# Designing a minibinder against a Syntrophus formylmethanofuran dehydrogenase subunit E domain protein

The target is a formylmethanofuran dehydrogenase subunit E domain-containing protein from an unclassified Syntrophus.

Target sequence: MQNPLTVCGRPYEDFLSTIQRFHGWIAPGVVIGGLMVDLAQEHIGPDVEADAIIETTRCLPDAIQLFTPCTYGNGWMKVVDWDKFALTLYNKKTLEGIRIWLDIEKSRRFPDVYNWYMRLASKEALPLDILLKSIEEAGGMCSPLFPCGSSSTMGNRRRERSRSAPNAARPIPPARAIGVSPAKGRAITN

Starting binder: MEEIIIESVLEKLRDLDDDDDGILKFKIELEKVDGGDYLEAKIYEIEDGKKELVNVNKFAINQ

Modelled complex:
């Protein structure tokens, strides 16, 4: 293999096979979720005693349970239905962590991913194998999935926009996410 | 208890989503304040090894 993609400590084809065996098929949301888990584990370290918080009931709980020690049943994974494709892993002792979410606007660089997430295409117009190739391309080219370009440029842009001074009382910016729901998550741990 | 606080903190940090690139690396520091009646959570964003305070919340613990 000349350019093997490794995800969650295994070759990409093994990563996909693991999803298929557990979930019953290679679900795009679980593939994307696994890529997000891989990035989060690189940040916090795979041997850290971590808890997970997931902001959707769809797909991401399976990704967490497949690729981390966190499960619904052991109480290390909590699902809050905030209608956002986002997950957090954090160290229980240090409270250091990382939150990763699918940035809808940046997903436009990969139109098949965007159309899948926004439900803008029928199954006939977006066959699964085409979608999975687009996800592989996005995951292999950029980490996280969508910051294509100079990471220093993106970091600098955010630093240059430091108009939100966190040391003073902060106004909450208006939400722009599609499908944002203010309803609190109803993740029932039992 | 800490899980509920972390959940509350993360819910509030969602307001920063428009300013970020799909990643927020964070550190949360908890401290009892005001005679032990409150737990103060300071939330820091971590970038290139530097902490930047981005949020402060207080939670009542003896209600």
């Amino acid at each position: 293999m000349q350019n093997p993609l490794t995800v969650c400590g295994r070759p990409y084809e093994d990563f996909l096979s693991t999803i298929q065996r557990f979930h019953g098929w290679i679900a795009p949301g679980v593939v994307i979720g696994g890529l997000m888990v891989d990035l989060a584990q690189e940040h916090i370290g795979p041997d850290v005693e971590a808890d997970a918080i997931i902001e959707t009931t769809r797909c991401l709980p399976d990704a967490i349970q497949l690729f981390t020690p966190c499960t619904y049943g052991n109480g290390w994974m909590k699902v809050v239905d905030w209608d956002k494709f986002a997950l957090t892993l954090y160290n229980k002792k240090t409270l250091e962590g990382i939150r990763i979410w699918l940035d809808i606007e940046k997903s436009r660089r990969f139109p098949d991913v965007y159309n899948w997430y926004m439900r803008l295409a029928s199954k006939e117009a977006l066959p699964l194998d085409i979608l999975l190739k687009s996800i592989e391309e996005a995951g292999g080219m950029c980490s996280p999935l969508f910051p294509c370009g100079s990471s220093s440029t993106m970091g600098n842009r955010r630093r240059e926009r430091s108009r939100s001074a966190p040391n003073a009382a902060r106004p909450i910016p208006p939400a722009r996410a599609i499908g944002v729901s203010p309803a609190k998550g109803r993740a029932i741990t039992n | 208890m800490e899980e509920i606080i972390i959940e509350s903190v993360l819910e509030k940090l969602r307001d920063l989503d428009d300013d970020d690139d799909g990643i927020l690396k964070f550190k949360i520091e908890l401290e009892k304040v005001d005679g032990g009646d409150y737990l103060e959570a300071k939330i820091y964003e971590i970038e290139d090894g530097k902490k930047e305070l981005v949020n402060v919340n207080k939670f009542a613990i003896n209600q």

Every structure and binding verdict here comes from prediction rather than measurement.

1. We try lysine in place of the binder's Glu7 and glutamate in place of Asp15. In simulations, the variant is predicted to bind about as favorably as the starting design, which remains the incumbent. Position 7, on the helix, loses its salt bridge to target Lys78 but still rests against Val80 and Trp82, so that charge pair looks dispensable. Position 15 makes no lasting contact either way.

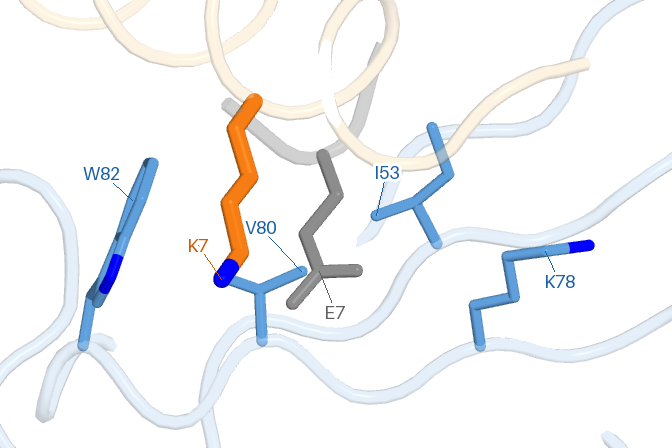
Lysine in place of Glu7 near target Lys78, Val80 and Trp82, with the old side chain gray, the new one orange and the target's residues blue. In every panel, a dashed line is a polar contact in that particular model; the text goes by what most predictions agree on, which may be fewer bonds.

2. The changes are isoleucine in place of Gly22, glutamine in place of Glu47 and tyrosine in place of Val54. I'd call them neutral for predicted binding. Ile22, in the loop after the helix, keeps the backbone hydrogen bond to target Trp101 and adds contacts with Asp103, Lys106, Leu145 and Pro147. The pose shifts, however, and binder Glu7 loses its contacts, perhaps canceling the gain. The other two positions contribute little contact.

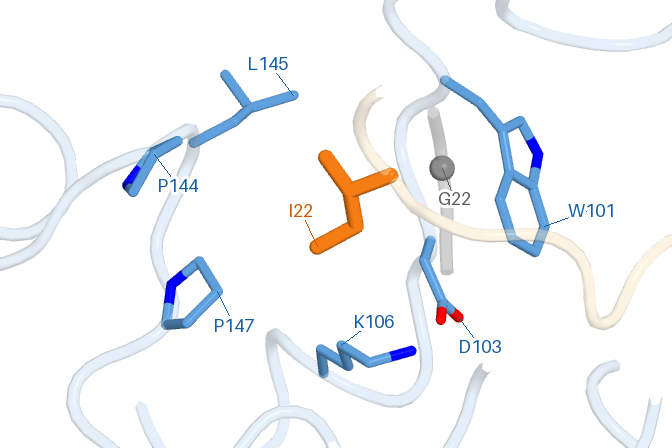
Isoleucine in place of Gly22, with target Trp101, Asp103, Lys106, Leu145 and Pro147.

3. Here we have tyrosine in place of Asp20 and valine in place of Glu47. The binder is now predicted to bind more readily, and this becomes the incumbent. Asp20 already lay against target Trp101; tyrosine offers that indole an aromatic partner and also reaches Asn156 and Arg157. Binder Ile23 picks up target His43, while Val47, on the second strand, has no steady contact. I suspect the tyrosine, though the changes come together.

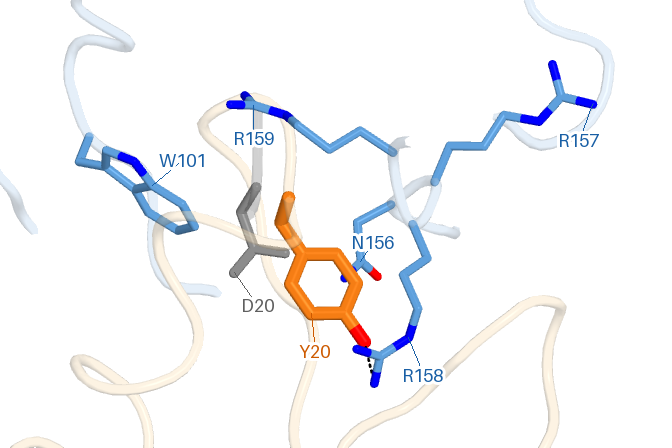
Tyrosine in place of Asp20, with target Trp101, Asn156 and Arg157.

4. This trial puts serine in place of Glu3 and valine in place of Lys27. The computed verdict is an equivalent binder, so the incumbent stays. Glu3 leaned on target Lys78, which serine only grazes. On the first strand, Val27 keeps the contact with target Glu96 but cannot make lysine's hydrogen bond to the Thr94 backbone. Neither lost interaction seems essential.

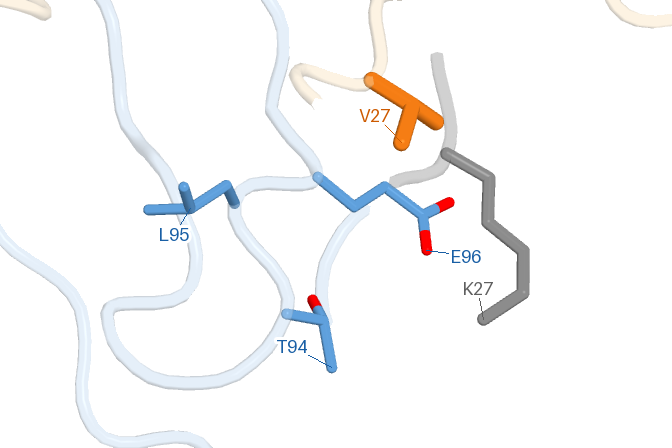
Valine in place of Lys27, with target Thr94, Leu95 and Glu96.

5. We try aspartate in place of Glu11 and asparagine in place of Asp21. The modelled variant binds as favorably as the incumbent, which we keep. The shorter Asp11 still reaches target Trp82. Asn21 gives up salt bridges to target Lys106 and Arg159 but also escapes the like charge of Asp103, plausibly an even trade.

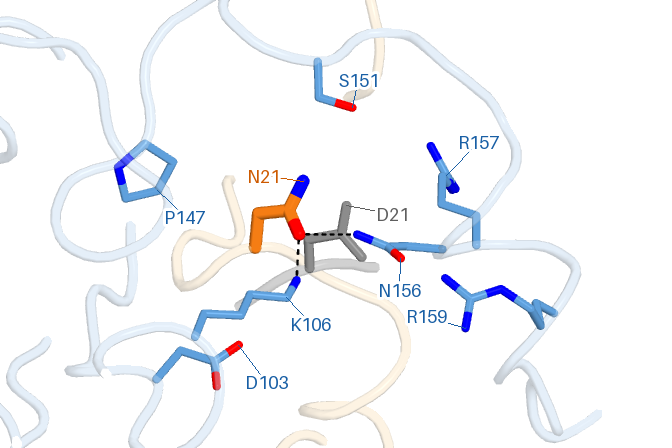
Asparagine in place of Asp21, with target Asp103, Lys106 and Arg159.

6. The changes are aspartate in place of Leu10 and alanine in place of Glu11. I'd call the pair neutral in prediction, and neither is kept. Leu10 sat against target Ile53, Trp82 and Thr88. Aspartate retains only Ile53 and approaches the like-charged Glu55, but forms a salt bridge with Arg99, which may explain why a charge is tolerated here. Ala11 lets go of Trp82.

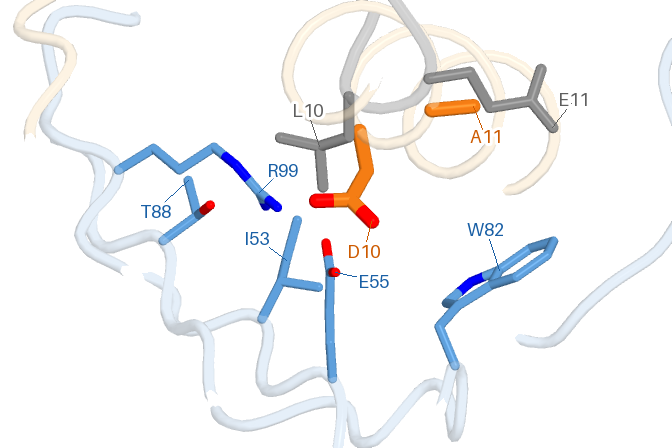
Aspartate in place of Leu10 and alanine in place of Glu11, with the old binder laid onto the new pose beside target Ile53, Glu55, Trp82 and Arg99.

7. Here we have asparagine in place of Asp19, serine in place of Tyr20 and tryptophan in place of Asp21. The binder is now expected to bind far less readily, and the changes are dropped. Ser20 merely brushes target Trp101, which tyrosine covered. Trp21 trades its predecessor's salt bridges for contact with Met154, and Asn19 meets Arg159. Binder Asp17 also loses Trp101 and its salt bridges to Lys84 and Arg99, so the damage probably spreads beyond the changed residues.

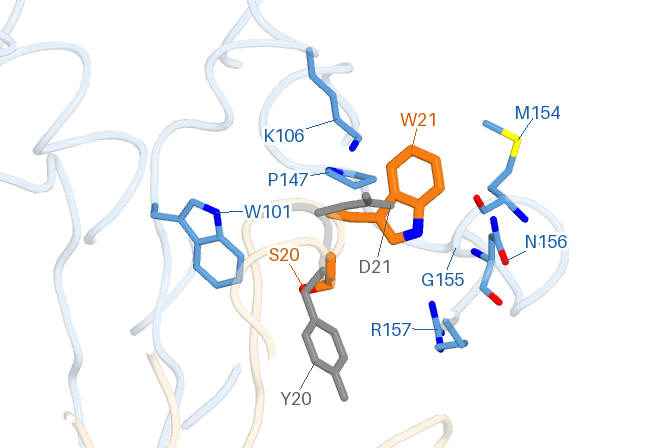
Tryptophan in place of Asp21 and serine in place of Tyr20, with target Trp101, Lys106 and Met154.

8. This trial puts aspartate in place of Glu7 and asparagine in place of Asp19. The predicted verdict is a tie, leaving the incumbent unchanged. Asp7 holds the salt bridge to target Lys78 but no longer reaches Val80 or Trp82. Position 19 goes from glancing contacts to nothing steady. Its tolerance of asparagine here points toward positions 20 and 21 as the trouble in trial 7.

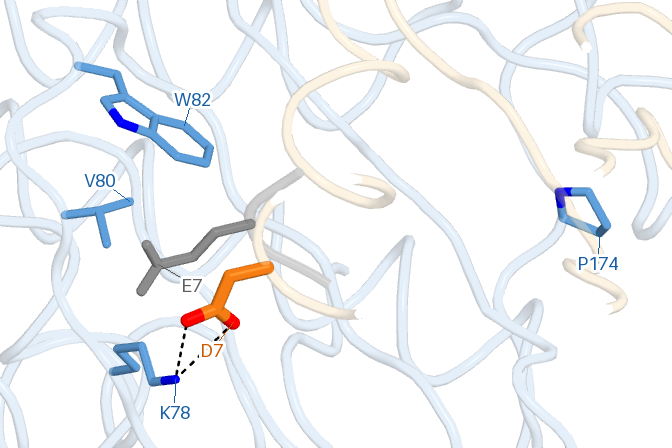
Aspartate in place of Glu7, with target Lys78, Val80 and Trp82.

9. We try leucine in place of both Asn55 and Asn57, and asparagine in place of Gln63. In simulations, the variant is predicted to bind more favorably, and it takes over as the incumbent. None of these positions steadily touches the target before or after, so contacts don't explain the gain. Leucine generally suits a strand better than asparagine does, and the two on the third strand might steady the binder's fold, but that is conjecture.

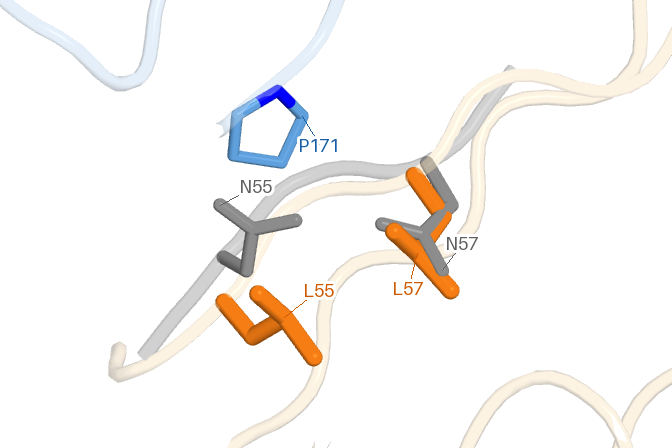
Leucines in place of Asn55 and Asn57, with the old binder laid onto the new pose and target Pro171 drawn.

10. The changes are asparagine in place of Lys27 and glutamate in place of Val47. I'd call them neutral for modelled binding, and the incumbent stands. Asn27 keeps the contacts with target Thr94 and Glu96 and adds a hydrogen bond to the Leu95 backbone. Glu47 hydrogen-bonds to Asn156. These extra bonds bring no evident benefit, and restoring Glu47 without apparent cost hints that Tyr20 mattered more in trial 3.

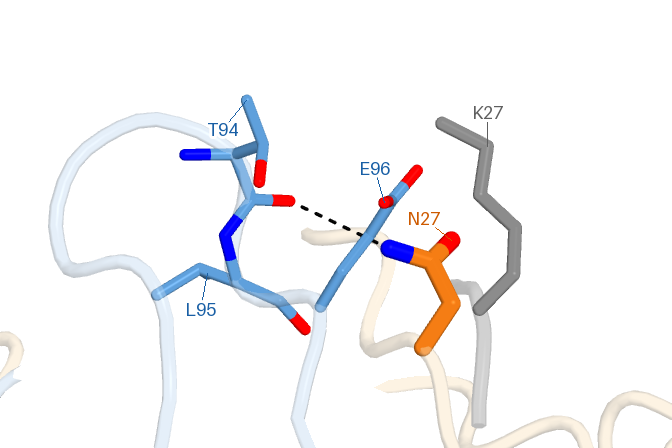
Asparagine in place of Lys27, with target Thr94, Leu95 and Glu96.

11. Here we have isoleucine in place of Leu10, glutamate in place of Asp17 and valine in place of Ile23. The binder is predicted to bind much as before, so nothing carries forward. Ile10 keeps target Ile53 and Thr88 but loses Trp82, while Glu17 preserves the salt bridges to Lys84 and Arg99. Val23 gives up Leu39, His43 and Ile100, retains Ile98 and gains Pro147. Each change conserves the side chain's character, which may be enough.

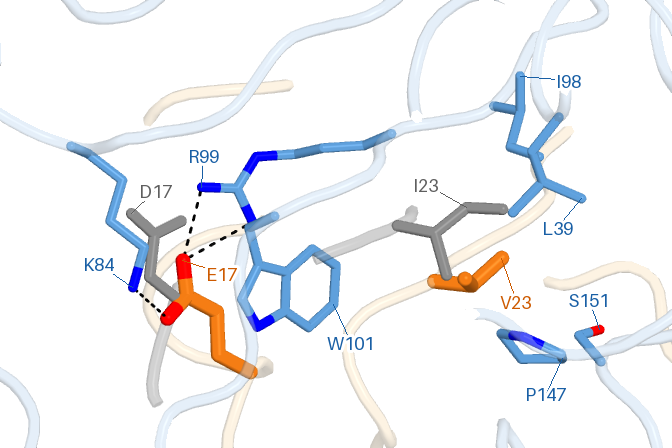
Valine in place of Ile23 and glutamate in place of Asp17, with target Leu39, Lys84, Ile98, Arg99 and Pro147.

12. This trial puts methionine in place of Lys12, lysine in place of Leu24 and arginine in place of Lys25. The computed verdict is a severely impaired binder, which we discard. Locally, little seems amiss: Lys24 keeps the backbone hydrogen bond to target Arg99 and the contact with Trp101, Arg25 settles against Ile98, and Met12 finds Pro174. Elsewhere, binder Arg14 loses its salt bridge to Glu55 and its hydrogen bond to the Trp82 backbone, and Glu7 leaves Trp82. A positive charge beside target Arg99 may unsettle the helix, though no change is isolated.

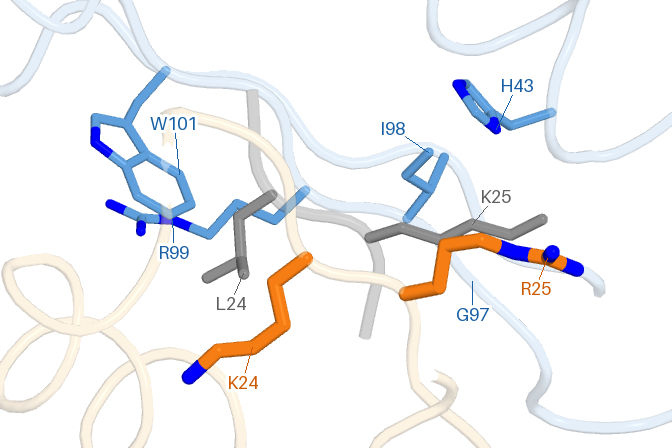
Lysine in place of Leu24 and arginine in place of Lys25, with target Ile98, Arg99 and Trp101.

13. We try leucine in place of Asp18 and serine in place of Asp21. The modelled variant binds less favorably than the incumbent and is set aside. Position 18 has no steady contact either way, and Ser21 only skims target Lys106, where aspartate rested. Salt bridges from binder Arg14 to Glu55 and from Asp17 to Lys84 disappear. Since asparagine was tolerated at 21, lost charge there seems an insufficient explanation.

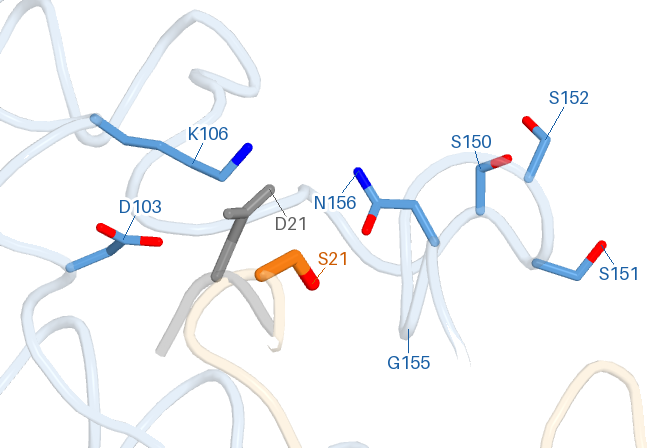
Serine in place of Asp21, with target Asp103, Lys106 and Gly155.

14. The changes are alanine in place of Glu7, asparagine in place of Ile23 and aspartate in place of Leu24. I'd call this a heavy loser for predicted binding, and it is dropped. No reliable pose emerges, so only the old contacts can guide us. Ile23 nestled among target Leu39, His43, Ile98 and Ile100, and Leu24 lay on Trp101. Polar side chains probably suit those greasy surfaces poorly, though Ala7 cannot be excluded.

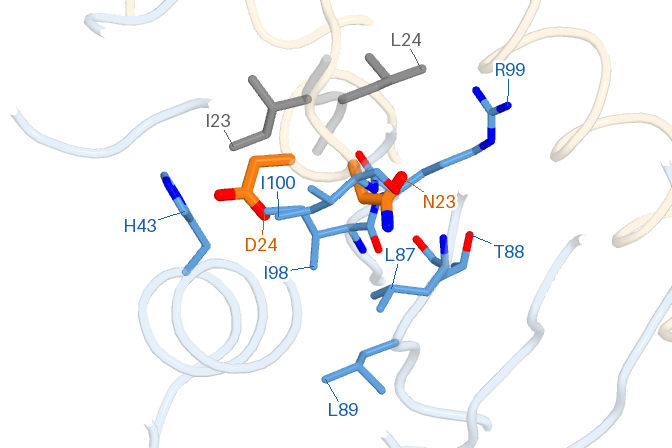
Asparagine in place of Ile23 and aspartate in place of Leu24, with the variant laid onto the earlier design's pose beside target His43, Ile98, Arg99 and Ile100.

15. Here we have arginine in place of Glu7 and tryptophan in place of Asp18. The binder is now expected to bind less readily, so the incumbent stays. Arg7 keeps target Val80 but loses Trp82 and the Lys78 salt bridge, while Trp18 newly touches Arg170. Lysine was tolerated at 7, so charge reversal alone is an unlikely cause. Both variants replacing Asp18 fare worse, although neither isolates it.

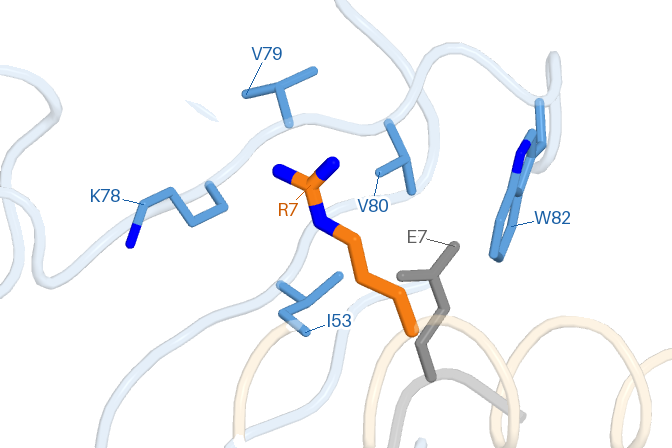
Arginine in place of Glu7, with target Lys78, Val80 and Trp82.

The best design is the one from trial 9, carrying Tyr20, Val47, Leu55, Leu57 and Asn63. It is predicted to bind better than the start, with a confidently modelled interface.

Final binder: MEEIIIESVLEKLRDLDDDYDGILKFKIELEKVDGGDYLEAKIYEIVDGKKELVLVLKFAINN

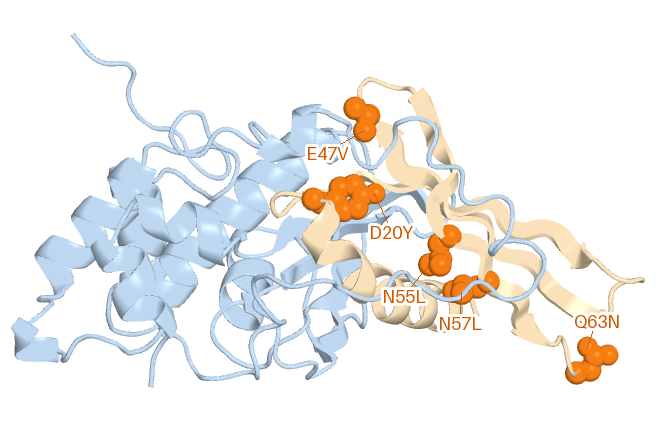
The final complex, with the target pale blue, the binder pale orange and side chains that differ from the start as orange spheres.

The predictions favor a binder that pairs its backbone with the target's strand, through binder residues 22, 24, 26 and 28 against target Trp101, Arg99, Gly97 and Leu95. They favor hydrophobic side chains along it: isoleucine or valine at 23 against Ile98, leucine at 24 on Trp101, and the unvaried Phe26 and Ile28. An aromatic residue at 20 appears useful over Trp101, and leucines at 55 and 57 accompany a gain without steady target contact.

On the helix, the better models keep Ile6 and Leu10 against target Ile53, Arg14 paired with Glu55, and an acid at 17 between Lys84 and Arg99. Binder positions 3, 10, 11 and 27 look fairly forgiving, as does 7 toward lysine or aspartate. The predictions argue against polar or charged residues at 23 and 24, against remodelling 20 and 21 together, and more tentatively against a bulky hydrophobic residue at 18, though all of these warnings come from combined changes.